Antibody variants against acyl carrier protein

The target is acyl carrier protein from Bacillota: MTLEKVQNILADQFEVAADSISADTNIVDDLGADSLDVVELIMSVEDEFGLSIPDEDATELTTVGKIVEYIESKL

The starting antibody Fv, with VH and VL each numbered sequentially: VH: EVQLVQSGAEVKKPGESLKISCKGSGYISTFPRIGWVRQMPGKGLEWMGLINPDTSYAEYSPSFQGQVTISADKSITTAYLQWSSLKASDTAMYYCARIDRGLRLTLGSWGQGTLVTVSS VL: DIVMTQTPLSSPVTLGQPASISCRSSQSLESPGKPLSLSWLQQRPGQPPRLLIYEASKRFSGVPDRFSGSGAGTDFTLKISRVEAEDVGVYYCMQRKRALFTFGGGTKVEIK

Structure prediction before any mutation:
């Protein structure tokens, strides 16, 4: 459920297939995110899940798995 | 609440180096990403690039890649724009601007500008 | 790169009358599930740019309600319902895609 939603966010933003994205996918290394892509991703996650993610927490969210784990810890 | 204050006007000759600054003032809990914009005399606005002060990684517009260096010193909340060898065509007004997360990453706050004049 | 084309280049307006500025992008600025990344800037004579409108239609804090933005796809408009003397200056549309910002060429609003 959470993983599927995060996959869809990434698929839309980076124009890739959602099923090509796994928990190990690195946002920068595997998807080629630039500095603003990372911020935009965090904002999309905040919007989808109704969260507020402080900048200090966001800097640690480097893989899809870390993002999913973070979301679920706040639900 | 964050104000950007830029260094003063510069008059230089071709071939000289230059580093201009953009300092955040007021209470700043985190120094934001800062962009640089060029405006040549009587012309429009041109995107140069940005600096992420947390990573020190700069990202450049293709037109400016290799032409300037963008950097920051997070400890003094200051961003920099730097030339190793100025050309007359570098004569322009240079603005810094804050990239605002709360404004969906648009340019929310602007510095007052630094006029750089390069002439023989 | 996305090219932003503004019209008109110059808009002389009688005080108290409306002004309308058009901005066209070379490709759609629409993204599924995301707000439009289209902004309007004002640059008064001798001053730095300042933000007026973001997300195509949202007024930035402190911007008078006589300024409004609209549009979708490739066509965007900034309107000033009643031009005041302080509105003289150059207006730029601006878009962001990833870490690349591009600007329209500017529209000069002046009092005739």
């Amino acid at each position: 459920m959470t993983l599927e939603k995060v996959q869809n966010i990434l698929a839309d933003q980076f124009e890739v297939a959602a099923d090509s994205i796994s928990a190990d996918t690195n946002i920068v290394d595997d998807l080629g995110a630039d500095s603003l892509d990372v911020v935009e991703l965090i904002m999309s996650v905040e919007d989808e899940f109704g969260l507020s993610i402080p900048d200090e927490d966001a800097t640690e969210l480097t893989t899809v798995g870390k993002i999913v784990e973070y979301i679920e810890s706040k639900l | 609440e964050v104000q950007l204050v830029q260094s003063g006007a510069e008059v230089k000759k071709p071939g000289e180096s230059l580093k201009i600054s953009c300092k955040g003032s007021g209470y700043i809990s985190t120094f934001p990403r800062i962009g640089w914009v060029r405006q040549m005399p009587g012309k429009g606005l041109e995107w140069m690039g940005l600096i992420n002060p947390d990573t020190s990684y700069a990202e450049y517009s293709p037109s400016f890649q290799g032409q300037v260096t963008i950097s920051a010193d997070k400890s003094i909340t200051t961003a920099y724009l730097q030339w190793s060898s100025l050309k007359a065509s570098d004569t322009a007004m240079y603005y810094c601007a804050r990239i605002d997360r709360g404004l969906r990453l648009t340019l929310g706050s602007w510095g007052q500008g630094t006029l750089v004049t390069v002439s023989s | 790169d996305i090219v932003m084309t503004q019209t008109p280049l110059s808009s002389p307006v009688t005080l108290g009358q409306p002004a309308s500025i058009s901005c066209r992008s070379s490709q759609s600025l629409e993204s599924p599930g995301k707000p439009l990344s289209l902004s309007w800037l004002q640059q008064r004579p001798g001053q730095p740019p300042r933000l007026l409108i973001y997300e195509a239609s949202k007024r930035f804090s402190g911007v008078p309600d006589r300024f409004s933005g609209s549009g979708a796809g490739t066509d965007f408009t900034l309107k000033i319902s009643r031009v005041e003397a302080e509105d003289v200056g150059v207006y730029y549309c601006m878009q962001r895609k990833r870490a690349l910002f591009t600007f329209g060429g500017g529209t000069k609003v002046e009092i005739k």

All structures and effects described here come from computational prediction, and none has been confirmed by experiment.

Q: In the starting design, VL K34 lies against target E40 and forms a salt bridge with it. What does VL K34Q do?

A: It is predicted to destabilize the complex greatly, so the starting design remains the running best. The variant has no reliable pose, but glutamine is neutral, which makes the lost charge pairing a likely cause.

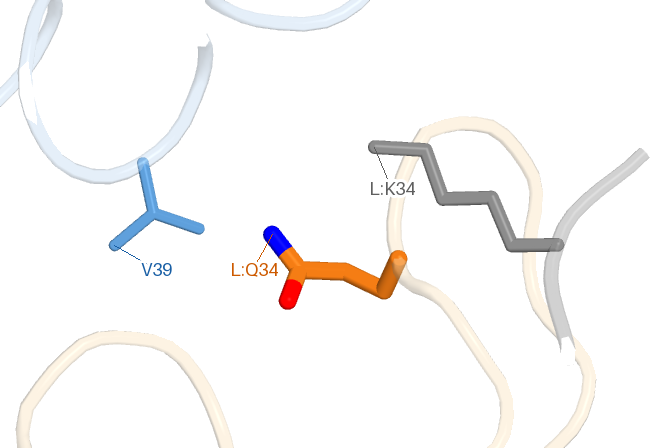
VL K34Q with target V39, the old binder overlaid on the new pose; old side chains are gray, new ones orange and target residues blue. These views use one predicted model apiece and draw its polar contacts as dashes; the description keeps to bonds found in a majority of the models.

Q: VL R98 forms a salt bridge with target D37 and a hydrogen bond to the backbone of target G32. How does VL R98N fare?

A: A large destabilization is predicted, and the change is dropped. The binding geometry becomes uncertain, so no contacts explain why asparagine suits this site poorly.

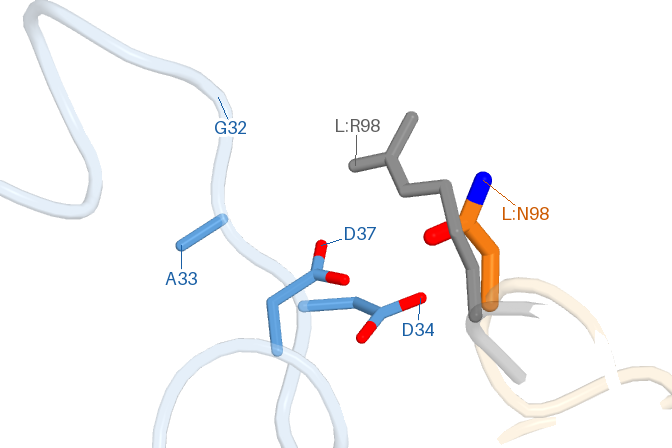
VL R98N with target G32, A33, D34 and D37.

Q: VH E59 hydrogen-bonds to the backbone of target S35 and sits near the like charge of target D34. What follows from VH E59R?

A: The charge reversal is predicted to destabilize the complex severely, and glutamate stays. No dependable pose emerges. The hydrogen bond and the fit of glutamate may matter more than the nearby repulsion.

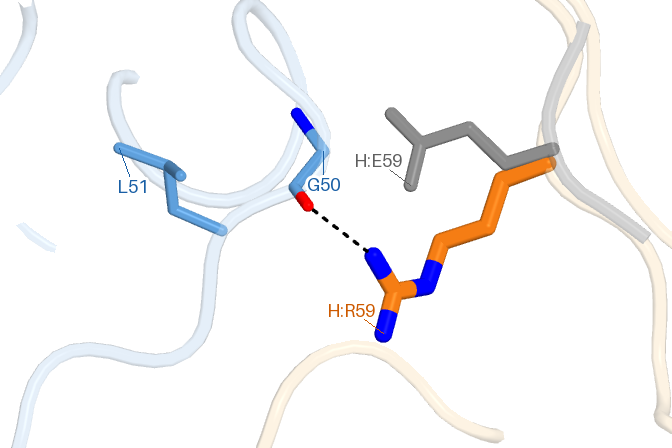
VH E59R with target G50 and L51, the old binder overlaid on the new pose.

Q: VH T30 only grazes target D55. What happens with VH T30H?

A: Predicted stability is about the same, and threonine is retained. Histidine also just brushes target D55, so neither side chain seems to contribute much.

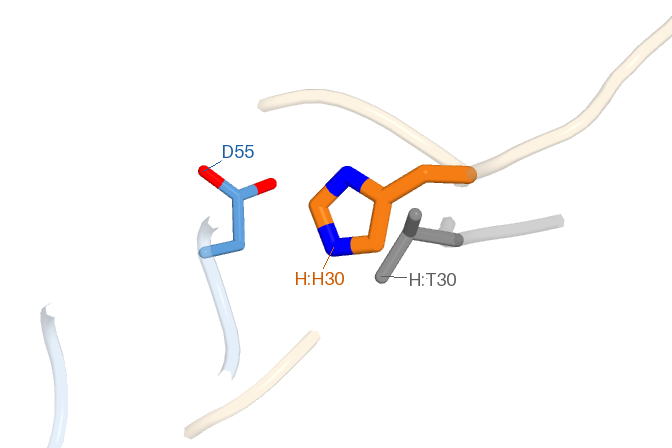
VH T30H with target D55.

Q: VH R33, in CDR-H1, hydrogen-bonds to target S35. What is the effect of VH R33F?

A: This change is predicted to stabilize the complex, and the variant becomes the running best. Phenylalanine rests against target S35, L36 and V39, while VH T30 gains a hydrogen bond to target D55 and VH F31 meets target V39. This largely nonpolar patch may welcome the ring, or may simply be better off without a long, positive side chain.

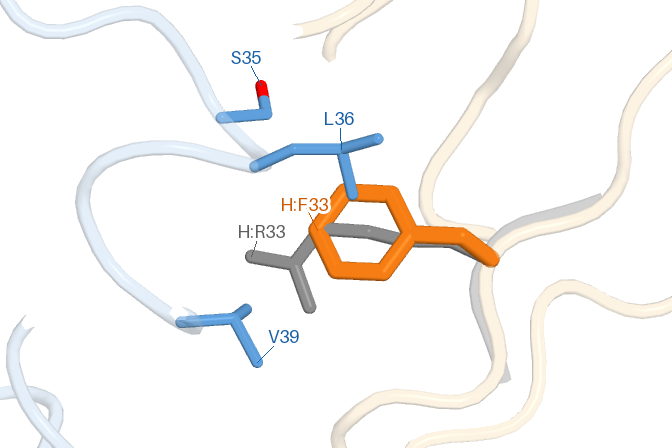
VH R33F with target S35, L36 and V39.

Q: VL K34 pairs with target E40, while VL L36 has no lasting target contact. What do VL K34R and VL L36I do together?

A: The pair is predicted to stabilize the complex, and both changes are carried forward. Arginine keeps the salt bridge and also reaches target Q13, isoleucine stays off the target, and VH T30 loses its hydrogen bond. Retained charge with longer reach is a plausible reason, though neither change can be credited alone.

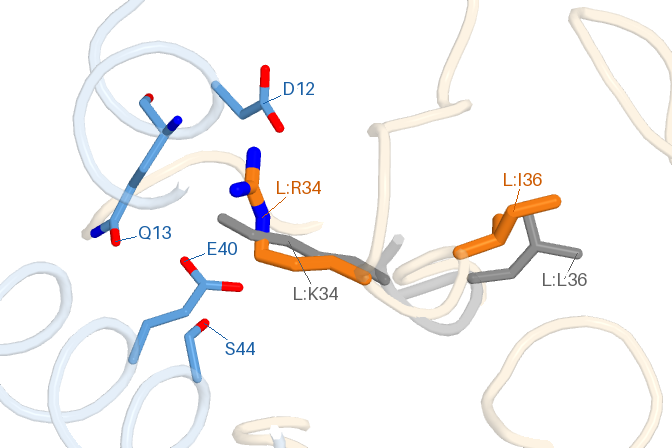
VL K34R and VL L36I with target D12, Q13, E40 and S44.

Q: VH L105, in CDR-H3, nestles against target V39, E40 and M43. How does the complex respond to VH L105Q?

A: The prediction is a strong destabilization, so leucine stays. The antibody cannot be placed with confidence. A polar amide is probably a poor partner for the valine and methionine on this target helix.

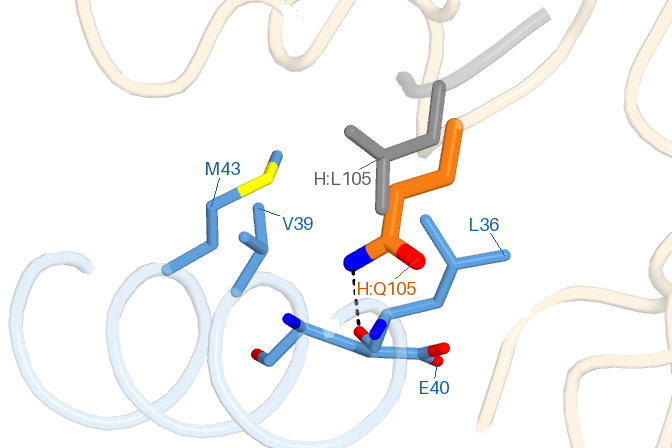
VH L105Q with target L36, V39, E40 and M43.

Q: VH R101 touches target M43 and forms salt bridges with target E46 and D55. What if VH R101K accompanies VH L105Q, on that same helical face?

A: Together they are predicted to destabilize the complex greatly, and neither is kept. Again the pose is unreliable. Since VH L105Q does comparable harm alone, this says little about the lysine.

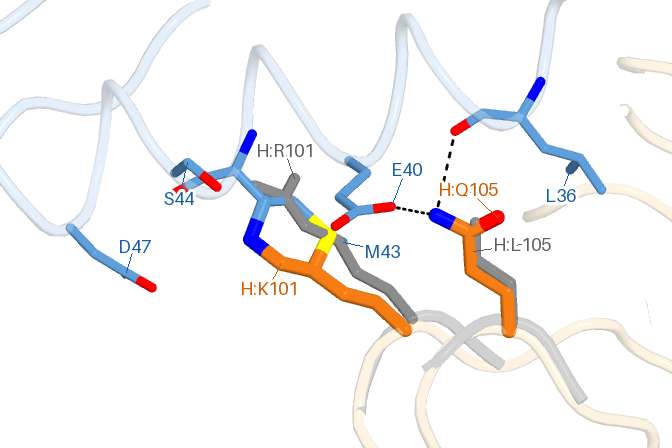
VH R101K and VH L105Q with target L36, E40, M43, S44 and D47, the old binder overlaid on the new pose.

Q: VL R98 still engages target D37 and the backbone of target G32. What comes of VL R98S?

A: Serine is predicted to stabilize the complex and joins the running best. It hydrogen-bonds to target D37, so the salt bridge is dispensable here. A very small polar group may fit more comfortably, though the contacts do not explain the contrast with asparagine, which is tested in an earlier background.

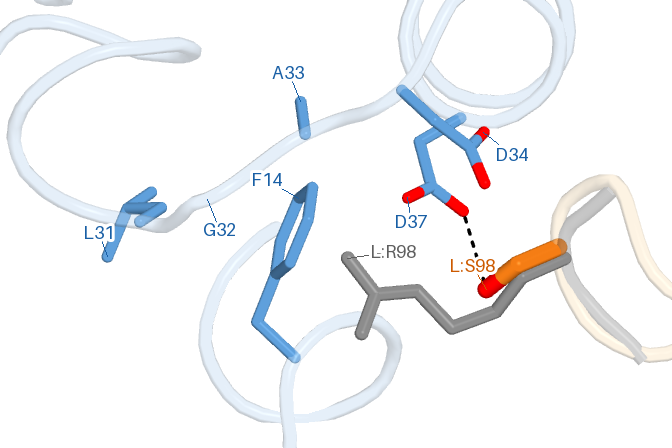
VL R98S with target F14, L31, G32, A33, D34 and D37.

Q: VL A99 makes a backbone hydrogen bond to target D34 and touches target L36. Where does VL A99K lead?

A: It is predicted to destabilize the complex sharply and is set aside. Lysine lies against target D34 without a salt bridge, and both of alanine's interactions disappear, as does the bond from VL S98 to target D37. The longer side chain probably disturbs the close seating of CDR-L3.

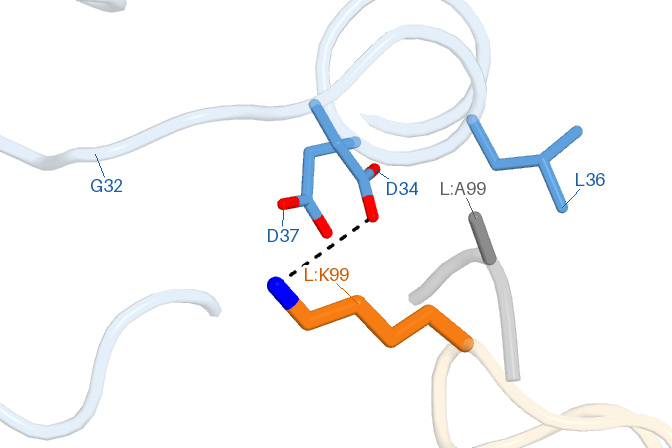
VL A99K with target G32, D34, L36 and D37.

Q: VH T30 skims target D55, and VL P32 rests on target D12. What about VH T30R with VL P32K?

A: Predicted stability hardly moves, and the running best stands. VH R30 forms a salt bridge with target D55, while target D12 gains a backbone hydrogen bond from VL K32 and a salt bridge with VL R34. These polar contacts may only repay the cost of shedding water and ordering flexible groups.

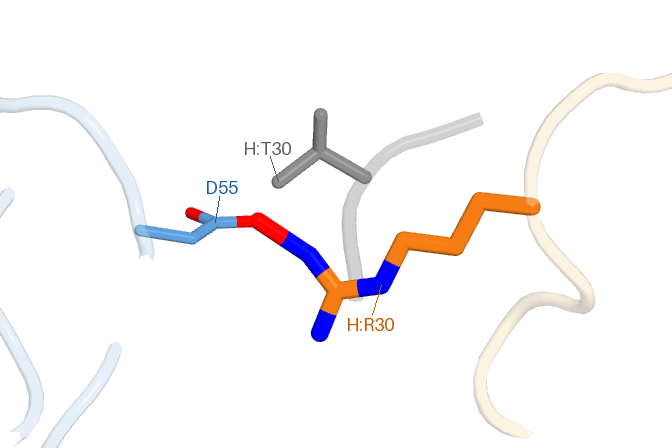
VH T30R with target D55, the old binder overlaid on the new pose.

Q: VH F31 has no persistent target contact in the running best. What does VH F31Y do?

A: The complex is predicted to be about as stable as before, so phenylalanine remains. Tyrosine makes no lasting contact either, and its hydroxyl apparently finds no partner on the target.

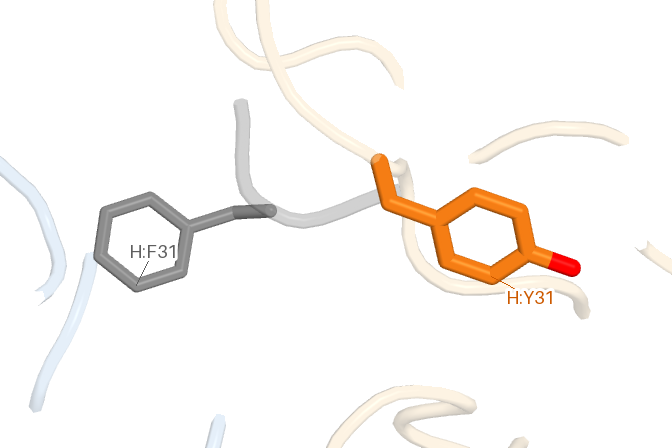
VH F31Y, the old binder overlaid on the new pose, with no target residue near enough to draw.

Q: VL G33, in CDR-L1, likewise has no persistent target contact. What does VL G33Y do?

A: Stabilization is predicted, making this variant the running best. Tyrosine lies across target N8, I9 and D12, and target D12 also gains a hydrogen bond from VL S31 and a salt bridge with VL R34. The ring probably extends the interface along this helix and helps settle the loop.

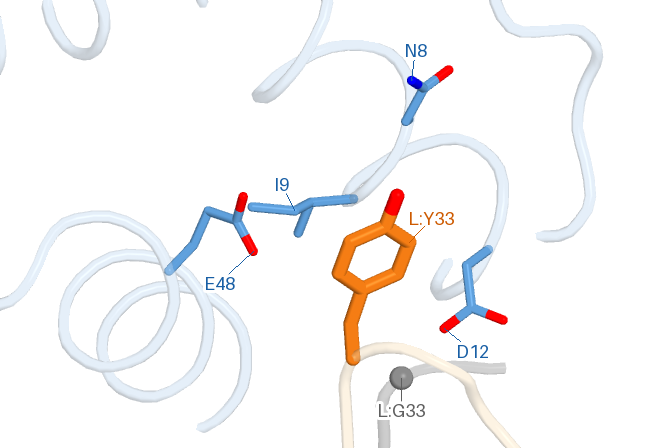
VL G33Y with target N8, I9, D12 and E48.

Q: VH T30 now makes no regular contact with the target. How does VH T30I compare?

A: It leaves predicted stability essentially unchanged and is not adopted. Isoleucine also stays clear of the target, consistent with a tolerant position at the rim.

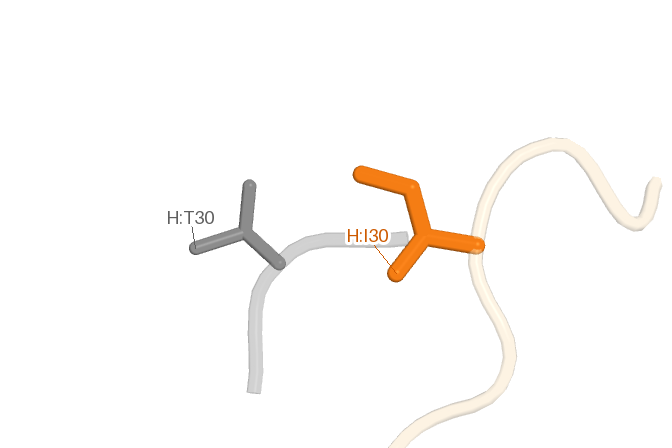
VH T30I, the old binder overlaid on the new pose, with no target residue near enough to draw.

Q: VL Y33 covers target N8, I9 and D12, and VL S98 hydrogen-bonds to target D37. What results from VL Y33T plus VL S98M?

A: The combination is predicted to destabilize the complex heavily and is discarded. Threonine touches target I9 and hydrogen-bonds to target D12 but misses target N8, while methionine meets target D37 without a hydrogen bond. Reduced helix coverage, the loss of serine's bond, or both could be responsible.

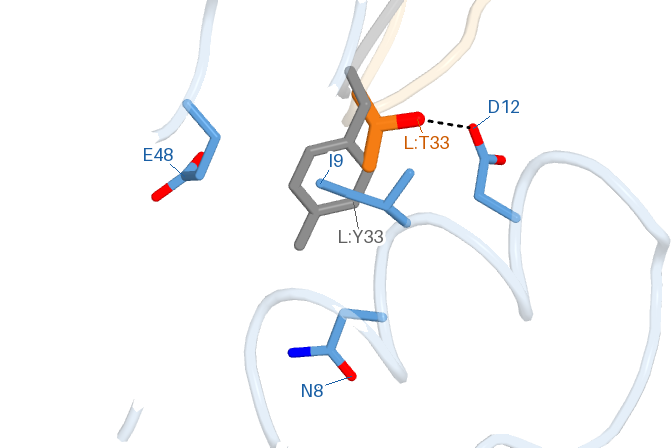
VL Y33T with target N8, I9, D12 and E48.

Q: VL S31 hydrogen-bonds to target D12. What is the outcome of VL S31H?

A: Little difference in stability is predicted, and serine stays. Histidine scarcely reaches target D12, but VL Y33 and VL R34 gain hydrogen bonds to that residue involving backbone atoms, which may compensate.

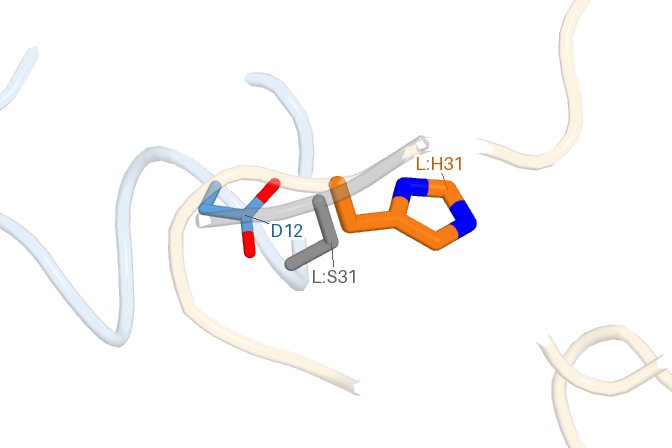
VL S31H with target D12.

Q: VH F33 sits against target S35, L36 and V39. What happens with VH F33D?

A: Predicted stability is roughly level, and the running best keeps phenylalanine. Aspartate makes only glancing contact with target S35 and L36. The gain from VH R33F may therefore owe more to removing arginine than to packing a ring.

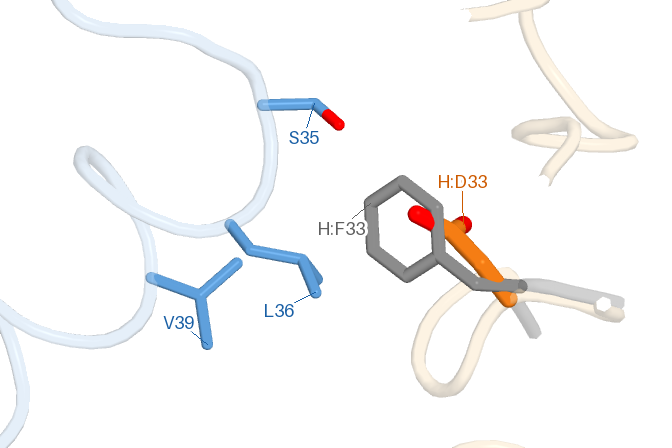
VH F33D with target S35, L36 and V39.

Q: VH L105 still contacts target V39, E40 and M43. How does VH L105S fare?

A: This variant is predicted to destabilize the complex greatly and is not kept. Serine just brushes target E40, and a new contact between VL F101 and target L36 does not make up the difference. As with glutamine, the likely cost is lost nonpolar packing.

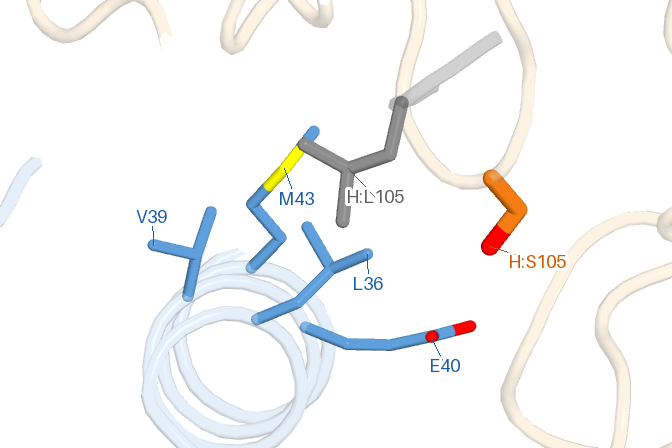
VH L105S with target L36, V39, E40 and M43.

The best design overall carries VH R33F with VL G33Y, K34R, L36I and R98S. Its interface is modelled with confidence, and its complex is predicted to be far more stable than that of the starting design.

Its sequence is: VH: EVQLVQSGAEVKKPGESLKISCKGSGYISTFPFIGWVRQMPGKGLEWMGLINPDTSYAEYSPSFQGQVTISADKSITTAYLQWSSLKASDTAMYYCARIDRGLRLTLGSWGQGTLVTVSS VL: DIVMTQTPLSSPVTLGQPASISCRSSQSLESPYRPISLSWLQQRPGQPPRLLIYEASKRFSGVPDRFSGSGAGTDFTLKISRVEAEDVGVYYCMQRKSALFTFGGGTKVEIK

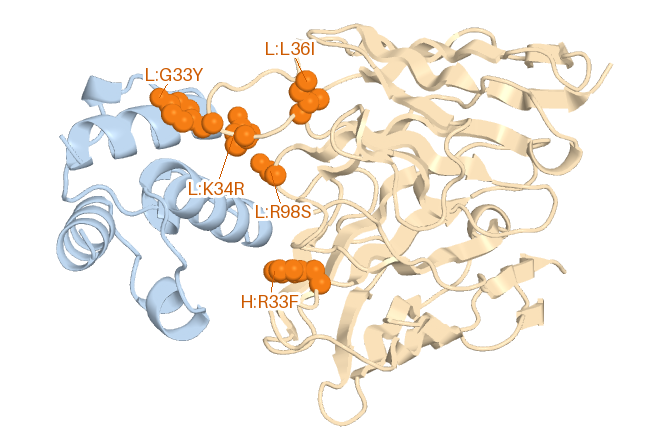
The whole final complex, with the target pale blue, the binder pale orange and side chains that differ from the start as orange spheres.

The predictions favor a binder that covers the nonpolar patch of target L36, V39 and M43 and meets the surrounding acids with well-placed partners. Leucine suits VH 105, with VH L50 and VH I99 also touching the patch. A positive side chain at VL 34 pairs with target E40. VH R101, VH R104, VL R96 and VL K97 supply further salt bridges, though none is tested alone. Tyrosine at VL 33 adds coverage of the target helix bearing N8, I9 and D12. Near target D34 to D37, the preferred residues are serine at VL 98, alanine at VL 99 and glutamate at VH 59.

The predictions disfavor polar replacements at VH 105, glutamine at VL 34, asparagine at VL 98, lysine at VL 99 and arginine at VH 33 or VH 59, while the changes tried at VH 30, VH 31 and VL 31 matter little. Even on this acidic target, positive charge appears to help only where the side chain also fits.